Q: What surface does this minibinder cover? The target is the lysozyme inhibitor LprI N-terminal domain-containing protein from Ralstonia insidiosa, possibly just one domain of it.

Target sequence: MKEVWERNRLPTTTAQPAQQPSIDPWTAELARQADARIARQNAEAQTQQATIQRRSLNAGRCAELANDRNIITEWLRTAGSDADRARFRVLMQVNQSDLVRYGC

Starting binder, 89 residues: SEPEVRVRVSEEGILTVTVRFEGREGTLTLPLSLIASEAWLETKAHALVEELLKGAGDPAVISRTVDATMEALMRNPAVRAALERARAQ

A model of the two together, with the target as the first chain:
């Protein structure tokens, strides 16, 4: 004998202070699917939140890096010694690398 | 004379750098979260020292003062941690 559960509901319950209704396998599967969907939605929301926060930080960094590039460009143009020019070249080189790194 | 540099980080993650040289004092305040790289930080330090020594500092004094400022910054564990976080992103 196999318990052949039709898709239909079971009859009315009787008696005991049941803590909750008996759950047939079909209803339990729907609950699991609903729970999985909610978990997925929460994970997606958390990912979106993290992305928004990272973009906000990167936007501030990009603005500062662009401003710094302008400052270093002026220092390079007005440097009074080879040592200063070499120093500012390193700052510019890393500034440009950072602009690429943060997607600026 | 030698520049004096003080580096402090608050519980809120606010970096305060104070540079004193020959009776002049300059202060730079920024949140650690804005530190993009060592070069970014050095650019800010250089701007601070240029302003501090405006009209009085020759290039060699400015360069040594920036070096002293960067040495003090790099000794600070919170600054190093902020730089590591920026590199990981």
């Amino acid at each position: 004998m196999k318990e052949v559960w039709e898709r239909n509901r079971l009859p009315t319950t009787t008696a005991q202070p049941a803590q909750q209704p008996s759950i047939d396998p079909w209803t339990a599967e729907l609950a699991r699917q609903a729970d999985a969907r909610i978990a997925r939605q929460n994970a997606e929301a958390q990912t979106q939140q993290a992305t928004i926060q990272r973009r906000s930080l990167n936007a501030g960094r990009c603005a500062e890096l662009a401003n710094d590039r302008n400052i270093i460009t002026e220092w390079l143009r007005t440097a009074g010694s080879d040592a200063d020019r070499a120093r500012f070249r390193v700052l510019m080189q890393v500034n440009q690398s950072d602009l690429v790194r943060y997607g600026c | 004379s030698e520049p004096e540099v003080r580096v402090r980080v608050s519980e809120e993650g606010i970096l305060t750098v104070t540079v004193r040289f020959e009776g002049r004092e300059g202060t730079l305040t920024l949140p650690l979260s804005l530190i993009a790289s060592e070069a970014w930080l050095e650019t800010k330090a250089h701007a601070l020292v240029e302003e501090l020594l405006k009209g009085a500092g020759d290039p060699a004094v400015i360069s040594r003062t920036v070096d002293a400022t960067m040495e003090a910054l790099m000794r600070n564990p919170a600054v190093r941690a902020a730089l590591e976080r920026a590199r990981a992103q």

A: It covers a largely helical surface. The target offers acidic E64, D68 and D98, basic R61, R87 and R101, and hydrophobic I72, W75, F88, L91 and V94. The binder's first helix makes most of the contacts, with others from its loops and its second and third helices. All structures and changes in binding described here are computed, with none measured.

Q: What does E42W do in the binder's first helix?

A: It comes out behind the starting design in the prediction. E42 forms a salt bridge with target R87 and rests against target L91. Tryptophan removes the charge and adds bulk, either of which could hurt, but the variant has no reliably modelled position on the target.

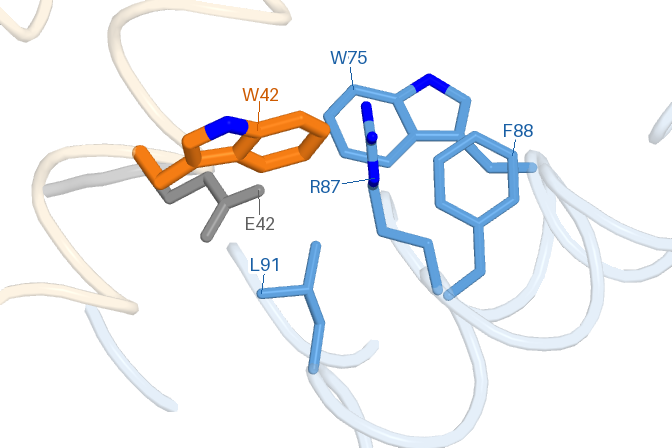
E42W near target W75, R87, F88 and L91, with the old side chain gray, the new one orange and target residues blue. Throughout, dashed lines are the polar contacts of just the one model drawn; the text follows the consensus of the predictions, so the two can differ.

Q: And K44N, on the same helix?

A: That is a predicted loss. K44 pairs with two target acids, E64 and D68. Asparagine is shorter and neutral, so it cannot replace those salt bridges, though its own contacts are uncertain.

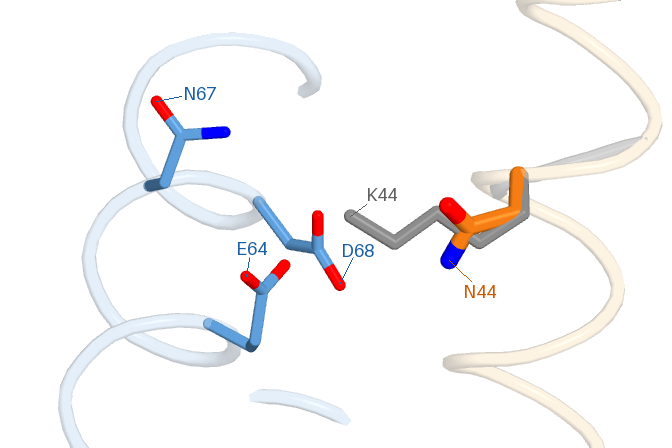
K44N laid onto the parent's pose, beside target E64, N67 and D68.

Q: How does E42L+T43Y fare?

A: The pair is computed to be strongly unfavorable. Leucine gives up the charge that pairs with target R87, while tyrosine puts a large ring where the small T43 fits against target D68, I72 and W75. No dependable bound arrangement emerges, and the blame cannot be divided between the mutations.

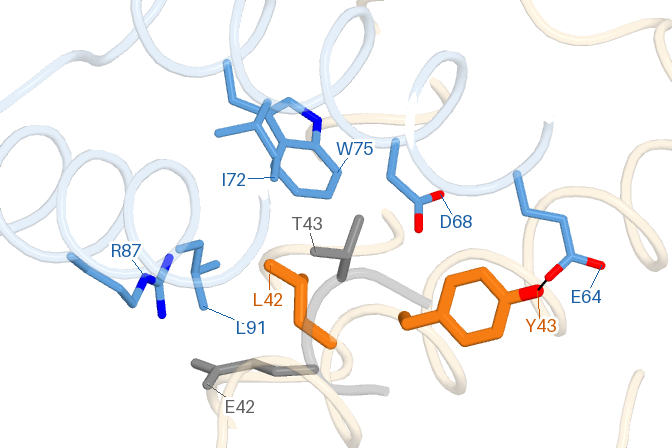
E42L+T43Y with target E64, D68, I72, W75, R87 and L91.

Q: What about D67Y, in the second helix?

A: It falls behind in the prediction. Binder D67 gives target R87 a second acidic partner alongside binder E42. Where the tyrosine would sit is unclear, but losing that salt bridge is a plausible cost.

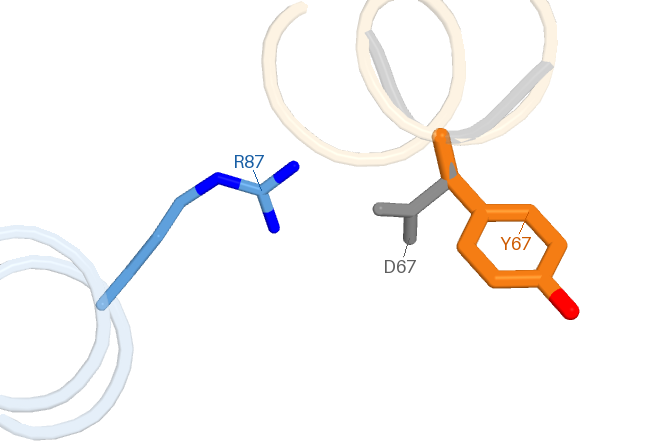
D67Y laid onto the parent's pose, next to target R87.

Q: What happens with A86G, in the third helix?

A: It brings a predicted gain, and this variant becomes the parent, the design that further mutations build on. Alanine and glycine both make a backbone hydrogen bond to target R101, so the contacts do not explain the difference.

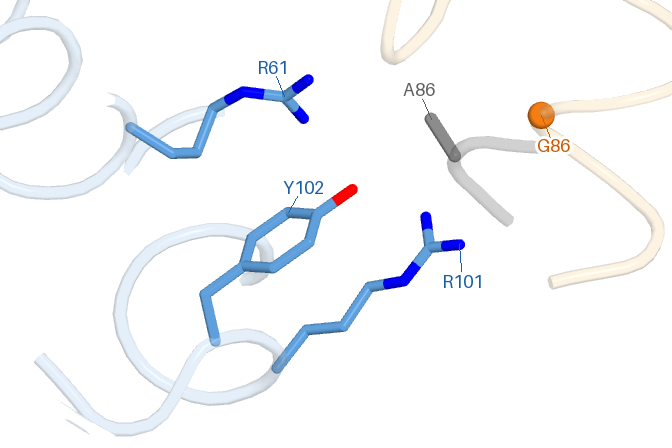
A86G with target R61, R101 and Y102.

Q: How does E50K, in the first helix, compare with that parent?

A: It is computed to be unfavorable and is not kept. E50 only grazes target W75, whereas lysine lies against it. A lysine chain can suit an aromatic face, but the added contact brings no net benefit here, for no evident reason.

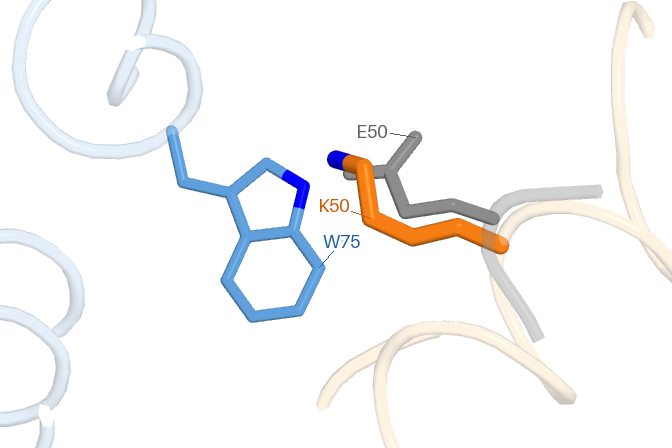
E50K beside target W75.

Q: What does K44H do?

A: The predicted loss is large. The parent's lysine packs against target E64 and forms salt bridges with both it and target D68. Histidine is shorter and mostly uncharged at neutral pH. Its placement is unresolved, but together with K44N it suggests that this acidic patch needs a long, positive side chain.

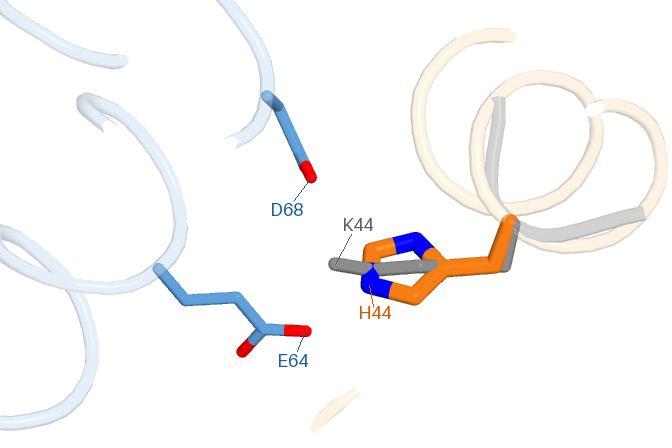
K44H laid onto the parent's pose, with target E64 and D68.

Q: And H46L, also in the first helix?

A: It comes out far behind in the prediction. H46 sits against the aromatic rings of target W75 and F88. Leucine is hydrophobic but branched, so a flat ring may matter here. That remains an inference, since the variant cannot be placed with confidence.

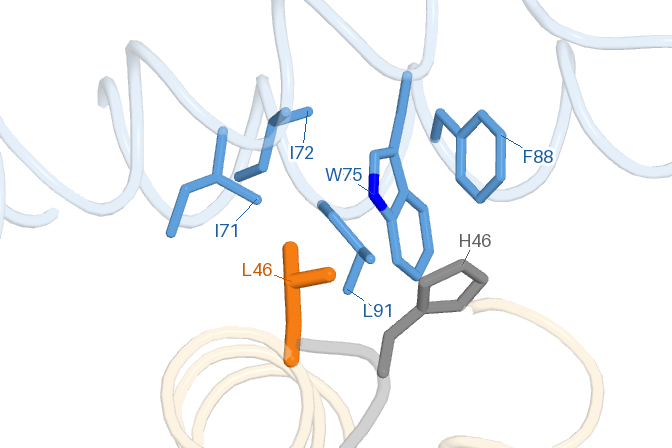
H46L among target I71, I72, W75, F88 and L91.

Q: What is the result of T43W?

A: A large predicted loss. Threonine nestles among target D68, I72 and W75, and the biggest side chain probably cannot fit there without displacing the helix. The modelled complex is too uncertain to confirm that.

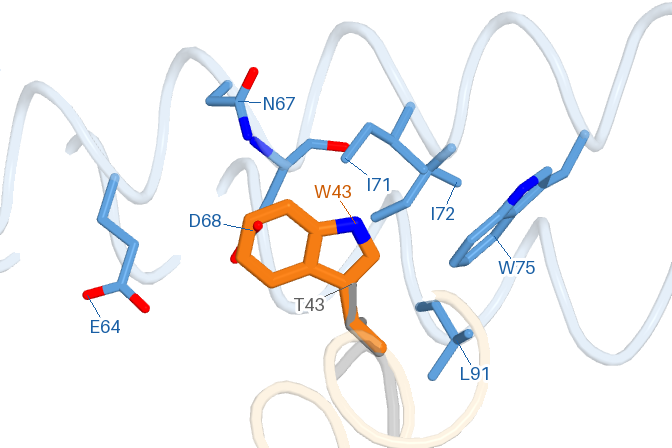
T43W laid onto the parent's pose, with target residues including D68, I71, I72 and W75.

Q: How about W40S+H46W?

A: This variant comes out ahead in the prediction and becomes the parent, with A86G retained. W40 lies against target E64, while serine hydrogen-bonds to target D68 instead. W46 keeps histidine's contacts with target W75 and F88 and also reaches target R87.

The loop before the first helix engages too: binder L34 meets target G60, and binder A36 touches target L65 and makes a backbone hydrogen bond to target Y102. Less bulk at 40 may let the loop settle, and a broader ring at 46 may cover the aromatic patch better, but neither mutation can be credited alone.

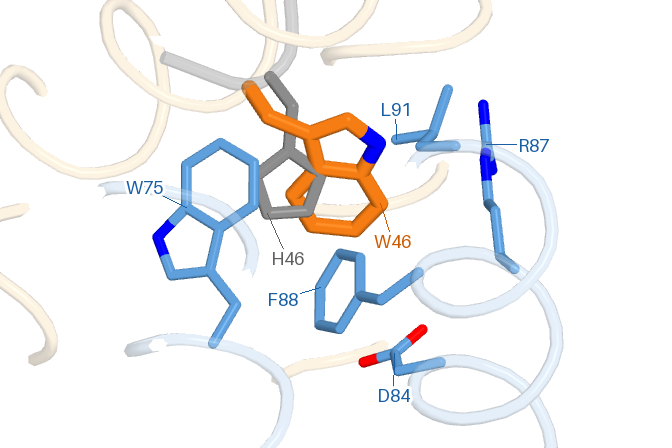
H46W with target W75, D84, R87, F88 and L91.

Q: What does E50K do on this parent?

A: Here it is computed to be favorable, and it is carried forward. E50 has no stable contact with the target, while K50 lies against target W75. Binder W46 gains a contact with target D84, and binder S63 loses its hydrogen bond to target R87. The two E50K variants differ only by W40S+H46W, so the value of lysine appears to depend on that pair, perhaps through W46 one helical turn away.

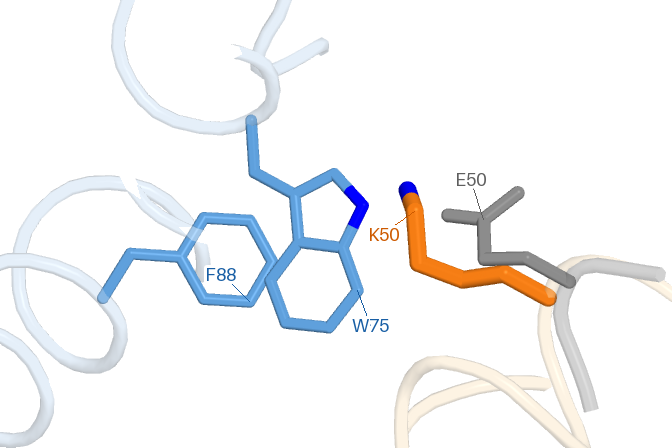
E50K with target W75 and F88.

Q: Where does T43F+D67Q land?

A: Far behind the parent in the prediction. Phenylalanine keeps threonine's target neighbors and adds target I71, but glutamine gives up the salt bridge to target R87 and finds no lasting partner. Binder K44 also stops packing against target E64. Either crowding or the lost charge could be responsible.

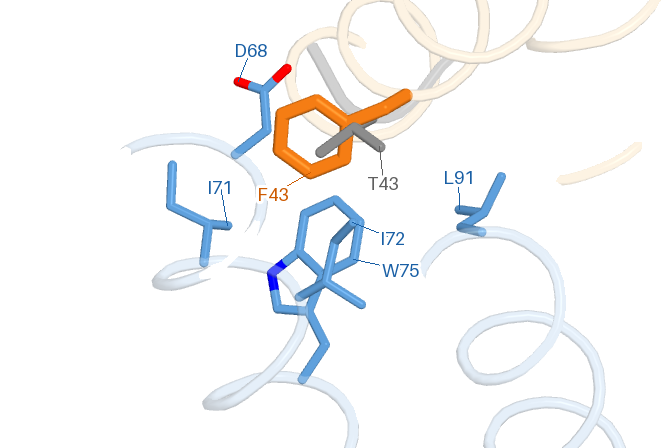
T43F with target D68, I71, I72, W75 and L91.

Q: And A47F+P59I, across the first and second helices?

A: Together they give a large predicted loss. A47 touches target W75, and phenylalanine extends to target I71 as well. P59 only brushes target S81 and D84, while isoleucine packs against that aspartate. Binder W46 meanwhile loses its contact with target D84, so the added bulk may disturb the existing fit.

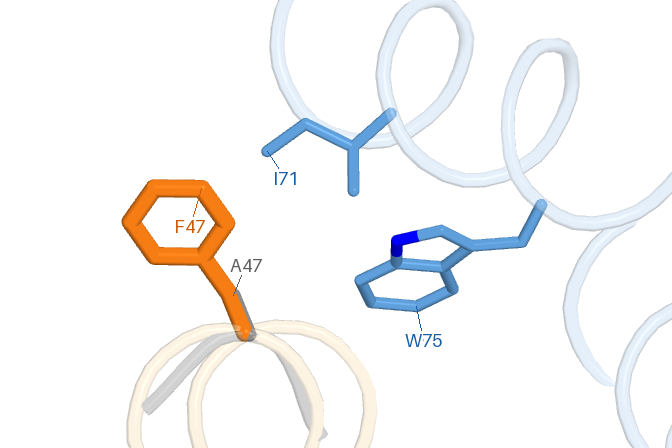
A47F beside target I71 and W75.

Q: What about A36M+T43L, in the loop and first helix?

A: That combination is computed to be unfavorable. Methionine keeps alanine's packing with target L65 and Y102 and reaches target R61 and E64, but the backbone hydrogen bond to target Y102 disappears. L43 has the same partners as threonine. Binder S33 loses its backbone hydrogen bond to target R61, and binder L34 comes away from target G60 and E64. The loop seems to be pushed out of place, though either mutation may contribute.

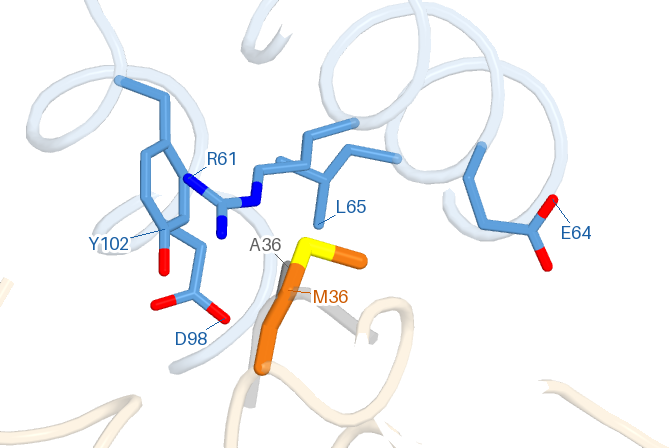
A36M with target R61, E64, L65, D98 and Y102.

Q: How does L34K+A36E, both in that loop, turn out?

A: The prediction puts it far behind. L34 rests on target G60 and E64, whereas lysine only skims the latter. E36 forms a salt bridge with target R61 and a hydrogen bond with target Y102, but lacks alanine's packing against target L65 and Y102. Binder S33, S37 and S40 also lose their hydrogen bonds to target R61, D98 and D68, respectively. A new charge pair apparently cannot make up for the disrupted fit.

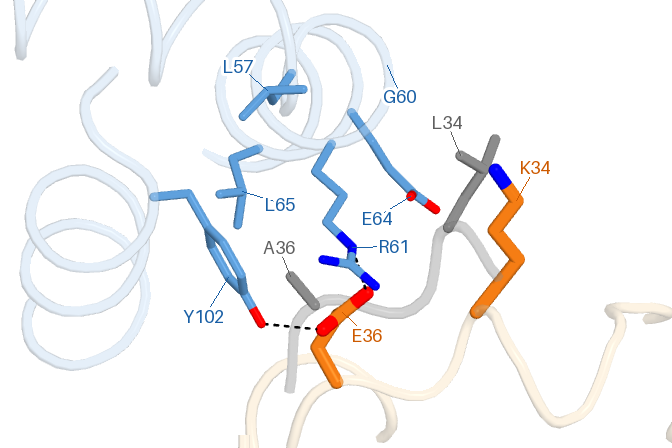
L34K+A36E with target L57, G60, R61, E64, L65 and Y102.

Q: What if G86A restores the starting alanine?

A: The prediction is essentially unchanged, and the parent keeps glycine. Alanine retains the backbone hydrogen bond to target R101 and adds one to target Y102, while binder L30 meets target E64. Glycine's earlier advantage therefore seems to depend on the rest of the design.

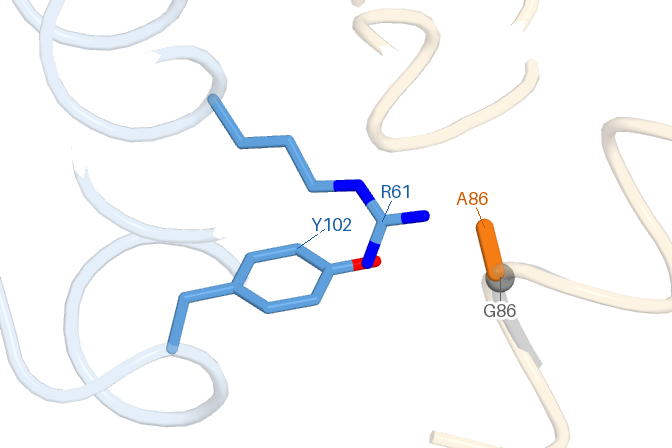
G86A near target R61 and Y102.

Q: And L34T+S40F?

A: It comes out about level in the prediction, so the parent stays. Threonine keeps leucine's contacts with target G60 and E64. Phenylalanine trades serine's hydrogen bond to target D68 for packing against target E64 and D68. Binder A36 gains contacts with target R61 and D98, while binder K44 and W46 lose packing against target E64 and D84, respectively. These changes may cancel, and they suggest that position 40 need not be small.

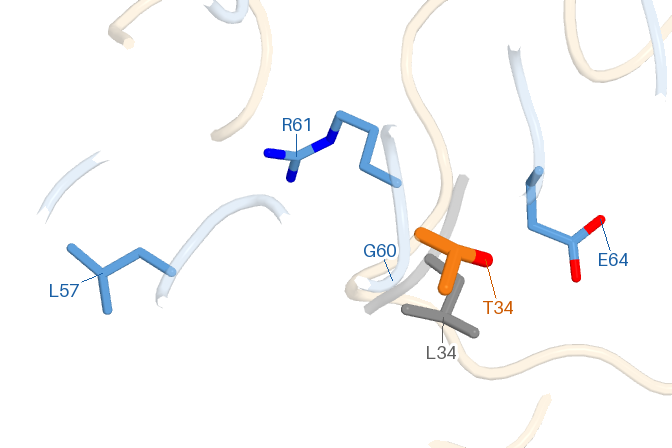
L34T with target L57, G60, R61 and E64.

Q: Which design is best overall?

A: The one carrying W40S+H46W+E50K+A86G. It comes out far ahead of the starting design in the prediction, and its interface is modelled with confidence.

Final binder: SEPEVRVRVSEEGILTVTVRFEGREGTLTLPLSLIASEASLETKAWALVKELLKGAGDPAVISRTVDATMEALMRNPAVRAALERGRAQ

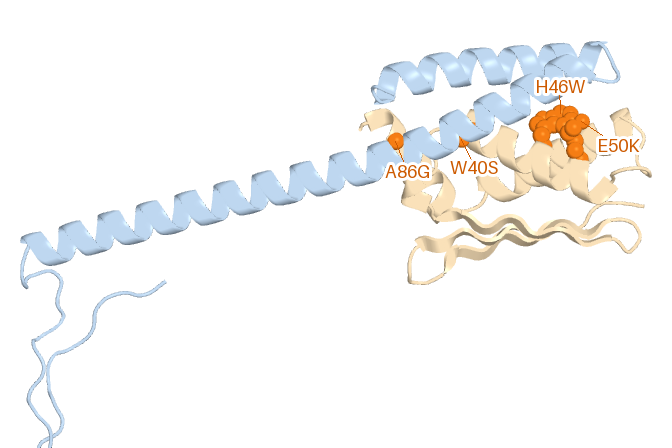
The whole final complex, with the target pale blue, the binder pale orange and the side chains that differ from the start as orange spheres.

Q: What does this target want from a binder?

A: The predictions favor a first helix that covers the target's aromatic patch, with matching charges on either side. Binder K44 supplies a long, positive side chain for target E64 and D68, while the acids at binder 42 and 67 pair with target R87. Position 46 appears to need a ring against target W75 and F88. Tryptophan there does well together with S40, and K50 is favorable only with that pair present.

The predictions also favor keeping binder T43, A47 and A36 small. Every variant that enlarges one falls behind, although only T43W isolates the effect. Binder positions 34, 40 and 86 look more tolerant, accepting L34T+S40F or G86A with little change. The things to avoid are removing the salt bridges, crowding the helix near target W75, and loop changes that sacrifice hydrogen bonds to target R61, D98 or Y102, even when they add contacts elsewhere.